# Designing a minibinder for a PilZ domain protein

The site on this PilZ domain-containing protein from Phycisphaerae mixes two chemistries. Its strands expose leucines among charged side chains, many of them arginines, so a binder has to cover nonpolar surface while leaving the nearby charges paired or solvated. The starting design is a helical minibinder of 77 residues. All structures and binding effects here are computed, not measured.

Target sequence: MNIAQIEAPVAPQVLGRPIDRDRRRETRKPMQNKATVTLLDGPNAGQAHEILTRDLSFSGVSFLLKVEMAVGHTCRIVVQNGLRAETHFAEVVRSRPLSNGKFEMIVHFRKSA

Starting binder: SREEEERLAENYAFWFKQFGDPEDFAEYLLDDDSEEELEELRRALRRYRGKKYRKEKPELLRVVEEVLRRKRERRNQ

This is the structural model for those sequences.
């Protein structure tokens, strides 16, 4: 019975989640988290894209993007949180093409680009 | 609450529609959601009576149930 789940999922020490106070409690208003992603590296550096965040936490965010960023490339993300805008610098940790031509992006926040 | 469940169902239905392909969304759920979160979602989808995502509900529910099955099989219970 006592299966050790110790290794993974000490979810957390959830600090600094400006719009997601408690993910497990309920879905925040993710369709209302508009953001602008500015690509900082790669062939599309300088492009800004309007996106909707899916899963914003203190450590990162996911979203869909019409162009790909490669793993390791960086971006700046400005997330609308009600009346406030919050700026994060982030690094791509996963990029996966979808069948519809978009890319599922997962980025982790960094202190600066 | 009932309002919170509706918001949960509609949020996931929105993203399901944005992904387009059910298997792409299944992969996303496998990677991103715990069994507990998916069970909550399944309950919310079963109770969902909104018209906005009425067309998406059946296939999304099927995807959620399939992902739950895959997660349970990975645990090899």
């Amino acid at each position: 019975m006592n299966i050790a789940q110790i290794e993974a999922p000490v979810a957390p020490q959830v600090l600094g989640r400006p719009i997601d106070r408690d993910r497990r409690r309920e879905t925040r208003k993710p369709m209302q988290n508009k953001a602008t992603v500015t690509l900082l590296d790669g062939p599309n550096a300088g492009q800004a894209h309007e996106i909707l965040t899916r899963d914003l936490s203190f450590s990162g965010v996911s979203f869909l993007l019409k162009v790909e960023m490669a793993v390791g490339h960086t971006c700046r993300i400005v997330v609308q949180n009600g009346l406030r805008a919050e700026t994060h610098f982030a690094e791509v940790v996963r990029s996966r093409p979808l069948s519809n031509g978009k890319f599922e992006m997962i980025v982790h926040f960094r202190k600066s680009a | 609450s009932r309002e919170e469940e509706e918001r949960l169902a509609e949020n996931y239905a929105f993203w399901f529609k944005q992904f387009g392909d059910p298997e792409d969304f299944a992969e996303y759920l496998l990677d991103d959601d715990s069994e507990e979160e998916l069970e909550e979602l399944r309950r919310a989808l079963r109770r969902y009576r909104g018209k906005k995502y009425r067309k998406e509900k059946p296939e999304l529910l099927r995807v959620v149930e399939e992902v739950l099955r895959r997660k349970r099989e990975r645990r090899n219970q």

At the start, binder F14, W15 and F19 in helix 1 together cover target L52, L64 and L98. Binder D21 and D24 hydrogen-bond to target S99, while binder D31 and D33 pair with target R96 and R54. Each trial makes one mutation in the baseline, the best binder so far, and is judged against it.

## Trial 1: E4->Y

The binder is changed by E4->Y, at a helix 1 position with no lasting target contact. What follows is a predicted impairment of binding. The variant cannot be placed reliably on the target, which the contacts do not explain, and E4 stays.

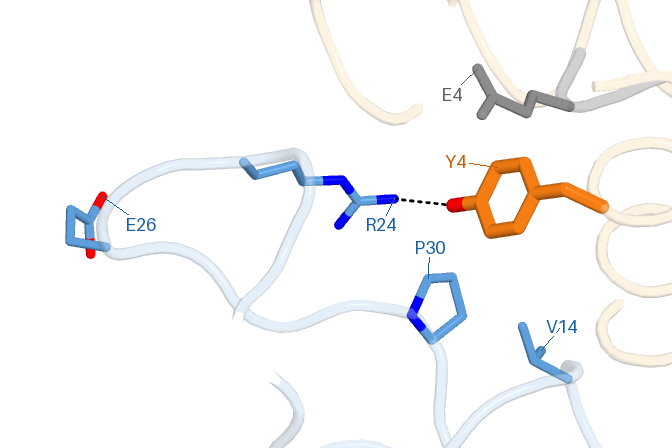
E4->Y, with the old side chain in gray, the new one in orange and target V14, R24, E26 and P30 in blue. Only one of the repeated predictions is pictured each time, with dashes for its possible hydrogen bonds; only those that persist from model to model count as bonds in the text.

## Trial 2: E27->R

Binder E27, in helix 2, only grazes target R96. With E27->R, the binder is expected to bind more tightly, and it becomes the baseline. The pose shifts, and the new arginine lies against target R96 despite their shared charge. Arginines can stack their flat guanidinium groups, so packing may outweigh repulsion here.

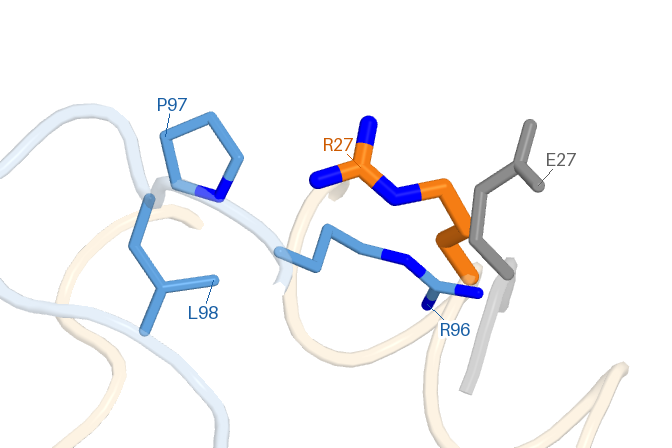
E27->R beside target R96, P97 and L98.

## Trial 3: D33->K

Binder loop residue D33 now forms a salt bridge with target R28. In mutant D33->K, predicted binding is greatly diminished, and no dependable pose emerges. Putting a positive charge opposite the arginine probably turns attraction into repulsion. D33 is retained.

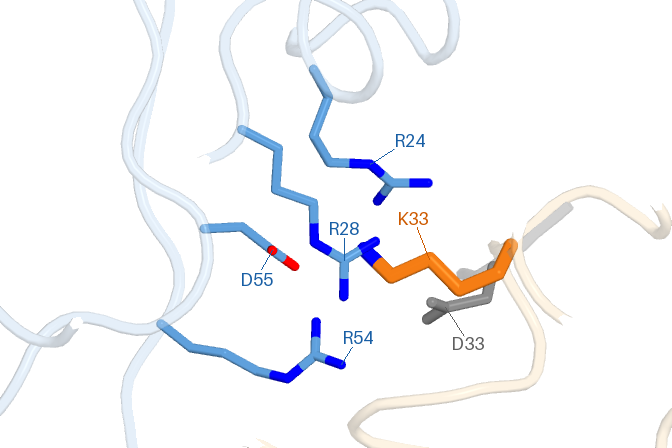
D33->K overlaid on the earlier pose, with target R24, R28, R54 and D55.

## Trial 4: D31->T

Binder D31, in helix 2, pairs with target R96. D31->T leaves a far weaker predicted binder with no convincing placement, so D31 remains. Neutral threonine cannot keep the salt bridge, and its branched side chain may also suit the helix poorly.

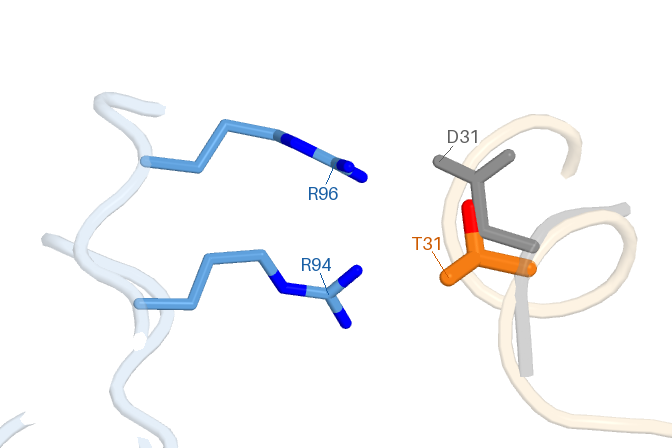
D31->T overlaid on the earlier pose, with target R94 and R96.

## Trial 5: E37->N

Binder E37, in helix 3, also forms a salt bridge with target R28. The E37->N form is predicted to perform worse than the baseline and is set aside. Asparagine merely brushes target T27. As the pose shifts, binder Y12 gains a hydrogen bond to target R54, and binder Y28 trades its bond to target D55 for one to S62. These apparently fail to repay the lost charge pair.

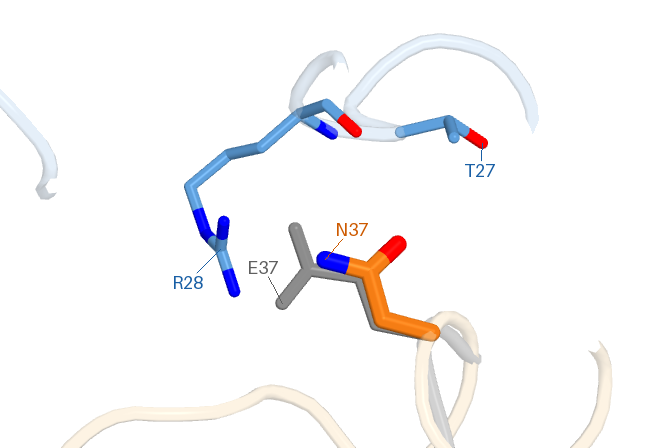
E37->N near target T27 and R28, with the old binder overlaid on the new pose.

## Trial 6: E36->D

Binder E36, also in helix 3, has no consistent target partner. The E36->D variant brings no predicted gain or loss, and the baseline keeps E36. The pose moves, but aspartate finds no partner either, suggesting that side-chain length matters little here.

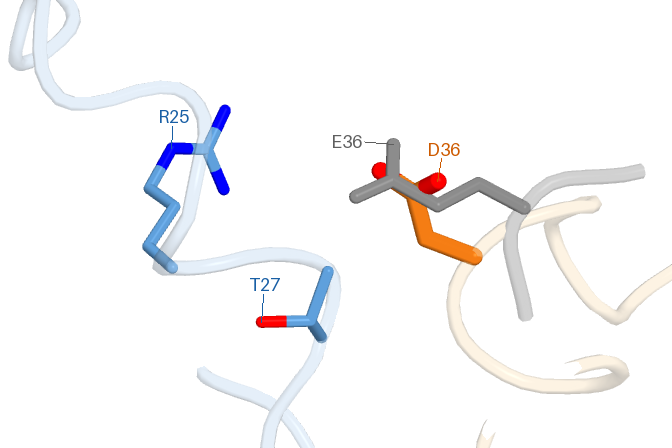
E36->D with target R25 and T27.

## Trial 7: Q18->F

The mutation Q18->F replaces a helix 1 residue that has a backbone hydrogen bond with target N100. Severe impairment of binding is predicted, with no reliable pose, so Q18 stays. A backbone bond need not depend on the side chain, so the likelier trouble is fitting a rigid ring where a flexible, polar group sits.

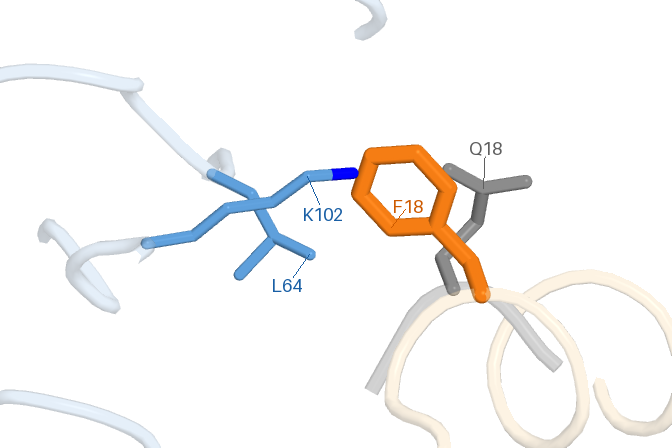
Q18->F overlaid on the earlier pose, with target L64 and K102.

## Trial 8: G20->N

Binder G20, in the loop after helix 1, makes no persistent target contact. With G20->N, the binder is expected to bind far less tightly, and its placement becomes uncertain. Contacts offer no explanation, though the turn may need backbone angles that favor glycine. G20 is kept.

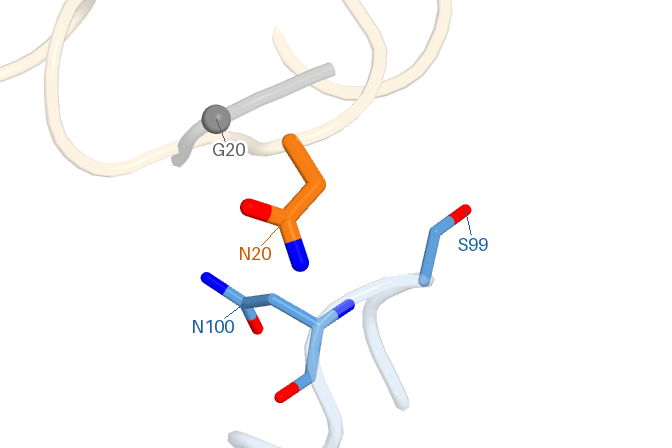
G20->N overlaid on the earlier pose, with target S99 and N100.

## Trial 9: Y12->W

Binder Y12, in helix 1, hydrogen-bonds to target R28 in the baseline. In mutant Y12->W, predicted binding is diminished, so tyrosine stays. The binder shifts, and tryptophan makes no lasting contact. Its larger ring may fit poorly at this polar edge.

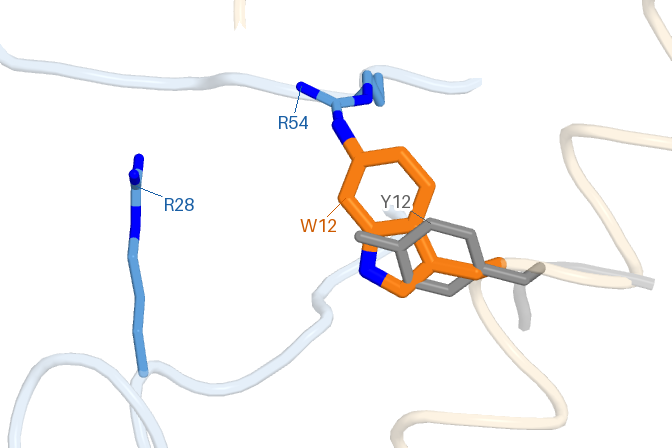
Y12->W with target R28 and R54.

## Trial 10: Q18->Y

Binder Q18 still has its backbone hydrogen bond with target N100. Q18->Y leaves a much weaker predicted binder, lacking a trustworthy pose, and is discarded. Tyrosine fares as badly as phenylalanine despite its hydroxyl, which points to ring bulk as the problem.

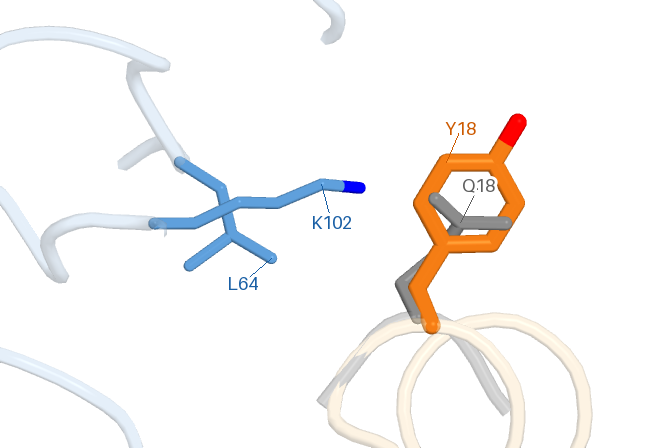
Q18->Y overlaid on the earlier pose, with target L64 and K102.

## Trial 11: W15->N

Binder W15, in helix 1, rests against target Q32, L52, T53, R54 and L64. The W15->N form is predicted to perform far worse than the baseline, and no clear binding mode remains. A small amide presumably cannot replace the broad indole across these leucines. W15 is retained.

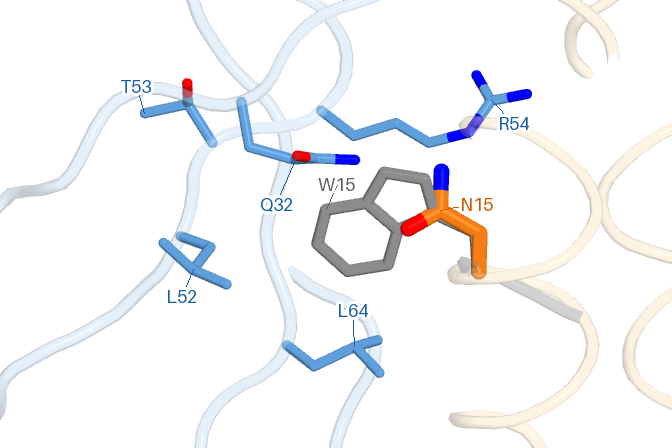
W15->N overlaid on the earlier pose, with target Q32, L52, T53, R54 and L64.

## Trial 12: Y12->R

The Y12->R variant replaces the binder tyrosine that hydrogen-bonds to target R28. The prediction is no gain and no loss, so Y12 stays. Arginine only skims target P30 and D55. The hydrogen bond therefore seems dispensable, and the earlier cost of tryptophan more likely reflects its shape or lower polarity.

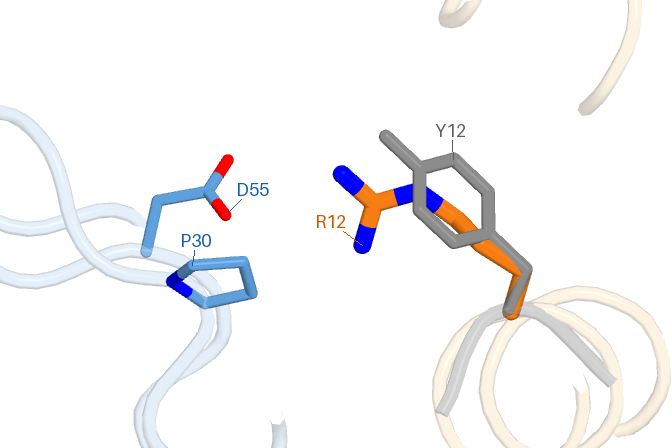
Y12->R near target P30 and D55, with the old binder overlaid on the new pose.

## Trial 13: R27->F

The binder is changed by R27->F, removing the helix 2 arginine that lies against target R96. A large predicted impairment follows, without a reliable pose, and R27 is kept. A flat group alone seems insufficient. Arginine, favored over both glutamate and phenylalanine, may supply a useful combination of reach and polarity.

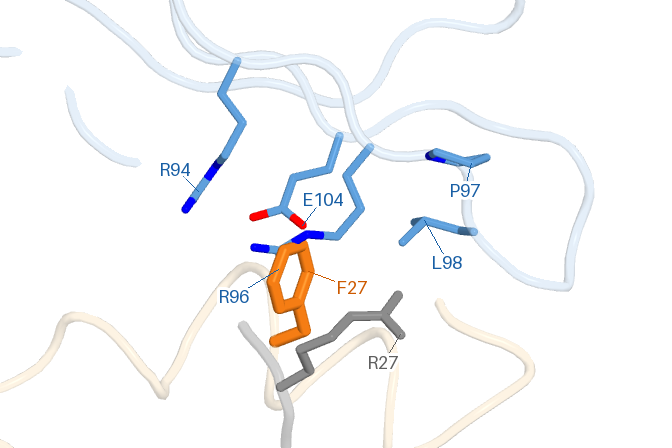
R27->F overlaid on the earlier pose, with target R94, R96, P97, L98 and E104.

## Trial 14: F19->L

Binder F19, at the end of helix 1, contacts target L64, L98 and E104 and has a backbone hydrogen bond with N100. With F19->L, the binder is expected to bind much less tightly and cannot be placed with confidence. Leucine is hydrophobic too, so the ring's length and flat face probably matter. The mutation is dropped.

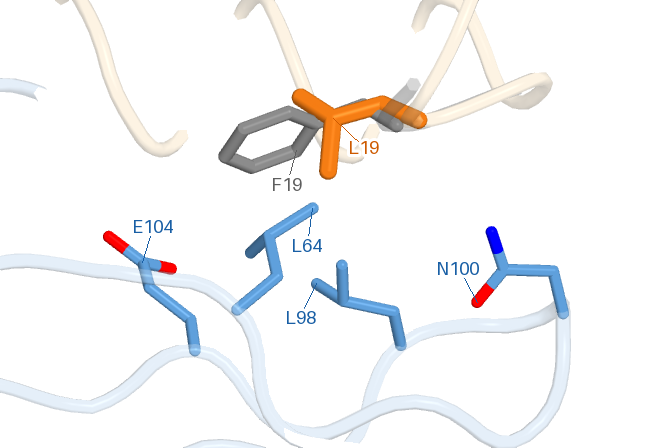
F19->L overlaid on the earlier pose, with target L64, L98, N100 and E104.

## Trial 15: F19->Y

Mutant F19->Y adds a hydroxyl to the same ring, which sits against target L64, L98 and E104. Predicted binding is greatly enhanced, and this becomes the baseline. Tyrosine preserves the packing and the backbone bond while adding hydrogen bonds to target R54 and E104. The pose also shifts, ending a close approach between the negative charges of binder D32 and target E104. The gain plausibly comes from satisfying charged groups beside the leucines, helped by reduced repulsion.

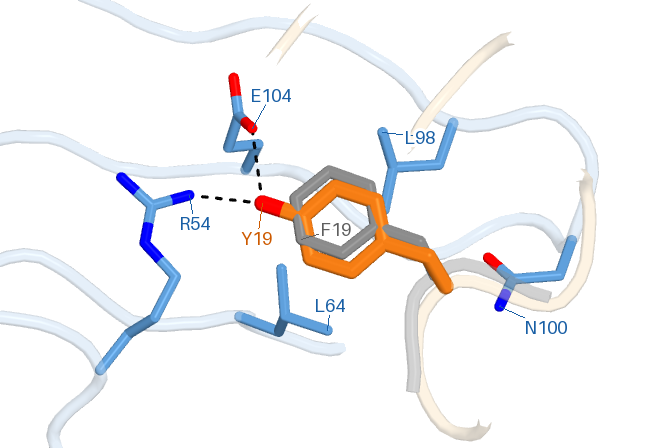
F19->Y among target R54, L64, L98, N100 and E104.

## Trial 16: Q18->E

Binder Q18 now hydrogen-bonds to target K102, alongside its backbone bond with N100. Q18->E leaves a predicted binder of about equal strength and is not carried forward. Glutamate keeps the backbone bond and forms a salt bridge with target K102. The cost of shedding water may offset that added attraction.

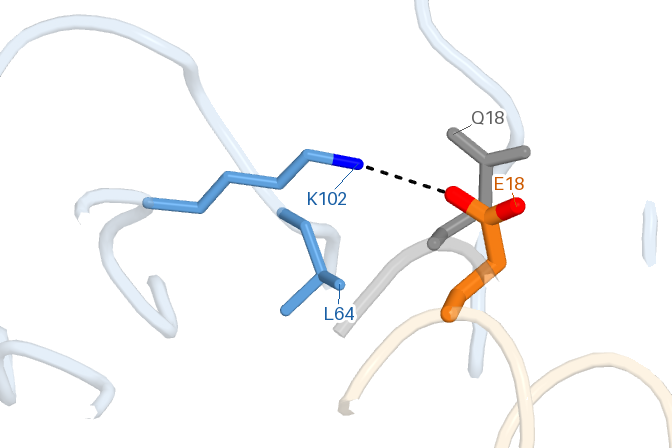
Q18->E with target L64 and K102.

## The resulting design

The best design carries E27->R and F19->Y. It is predicted to bind far better than the starting binder, with a confidently modelled interface.

Final binder: SREEEERLAENYAFWFKQYGDPEDFARYLLDDDSEEELEELRRALRRYRGKKYRKEKPELLRVVEEVLRRKRERRNQ

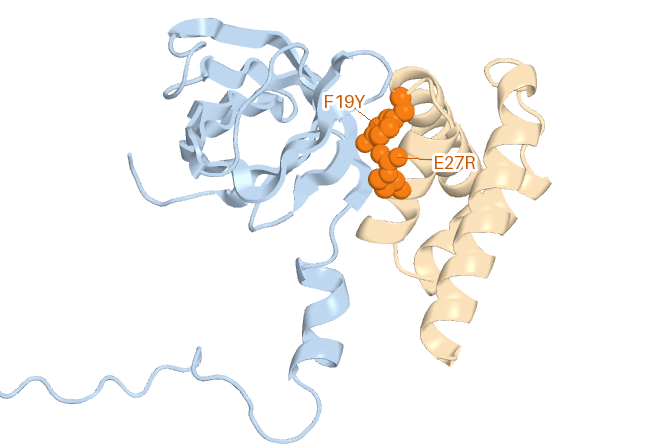
The final complex, with the target in pale blue, the binder in pale orange and the side chains from E27->R and F19->Y as orange spheres.

## What this target wants

The predictions favor an aromatic core on helix 1. Binder F14 and W15 cover target Q32 and L52, with W15 extending to L64. Binder Y19 covers target L64 and L98 while hydrogen-bonding to R54 and E104, serving both chemistries of the site.

Around that core, they favor acids facing target arginines, especially binder D31 opposite target R96, with binder R27 packed alongside as an exception to charge matching. Binder D33 and E37 look worth keeping, although their salt bridges are absent from the final pose. There, binder D32 pairs with target R54 and R94, and binder E36 with target R23. Binder D21 and D24 hold target S99 but, like binder F14, Y28 and D32, remain untested.

The predictions also favor glycine at binder position 20, glutamine or glutamate at 18, and tyrosine or arginine over tryptophan at 12. They argue against aromatic rings at 18 or 27, shrinking the side chains at 15 or 19, and removing or reversing the negative charge at 31, 33 or 37.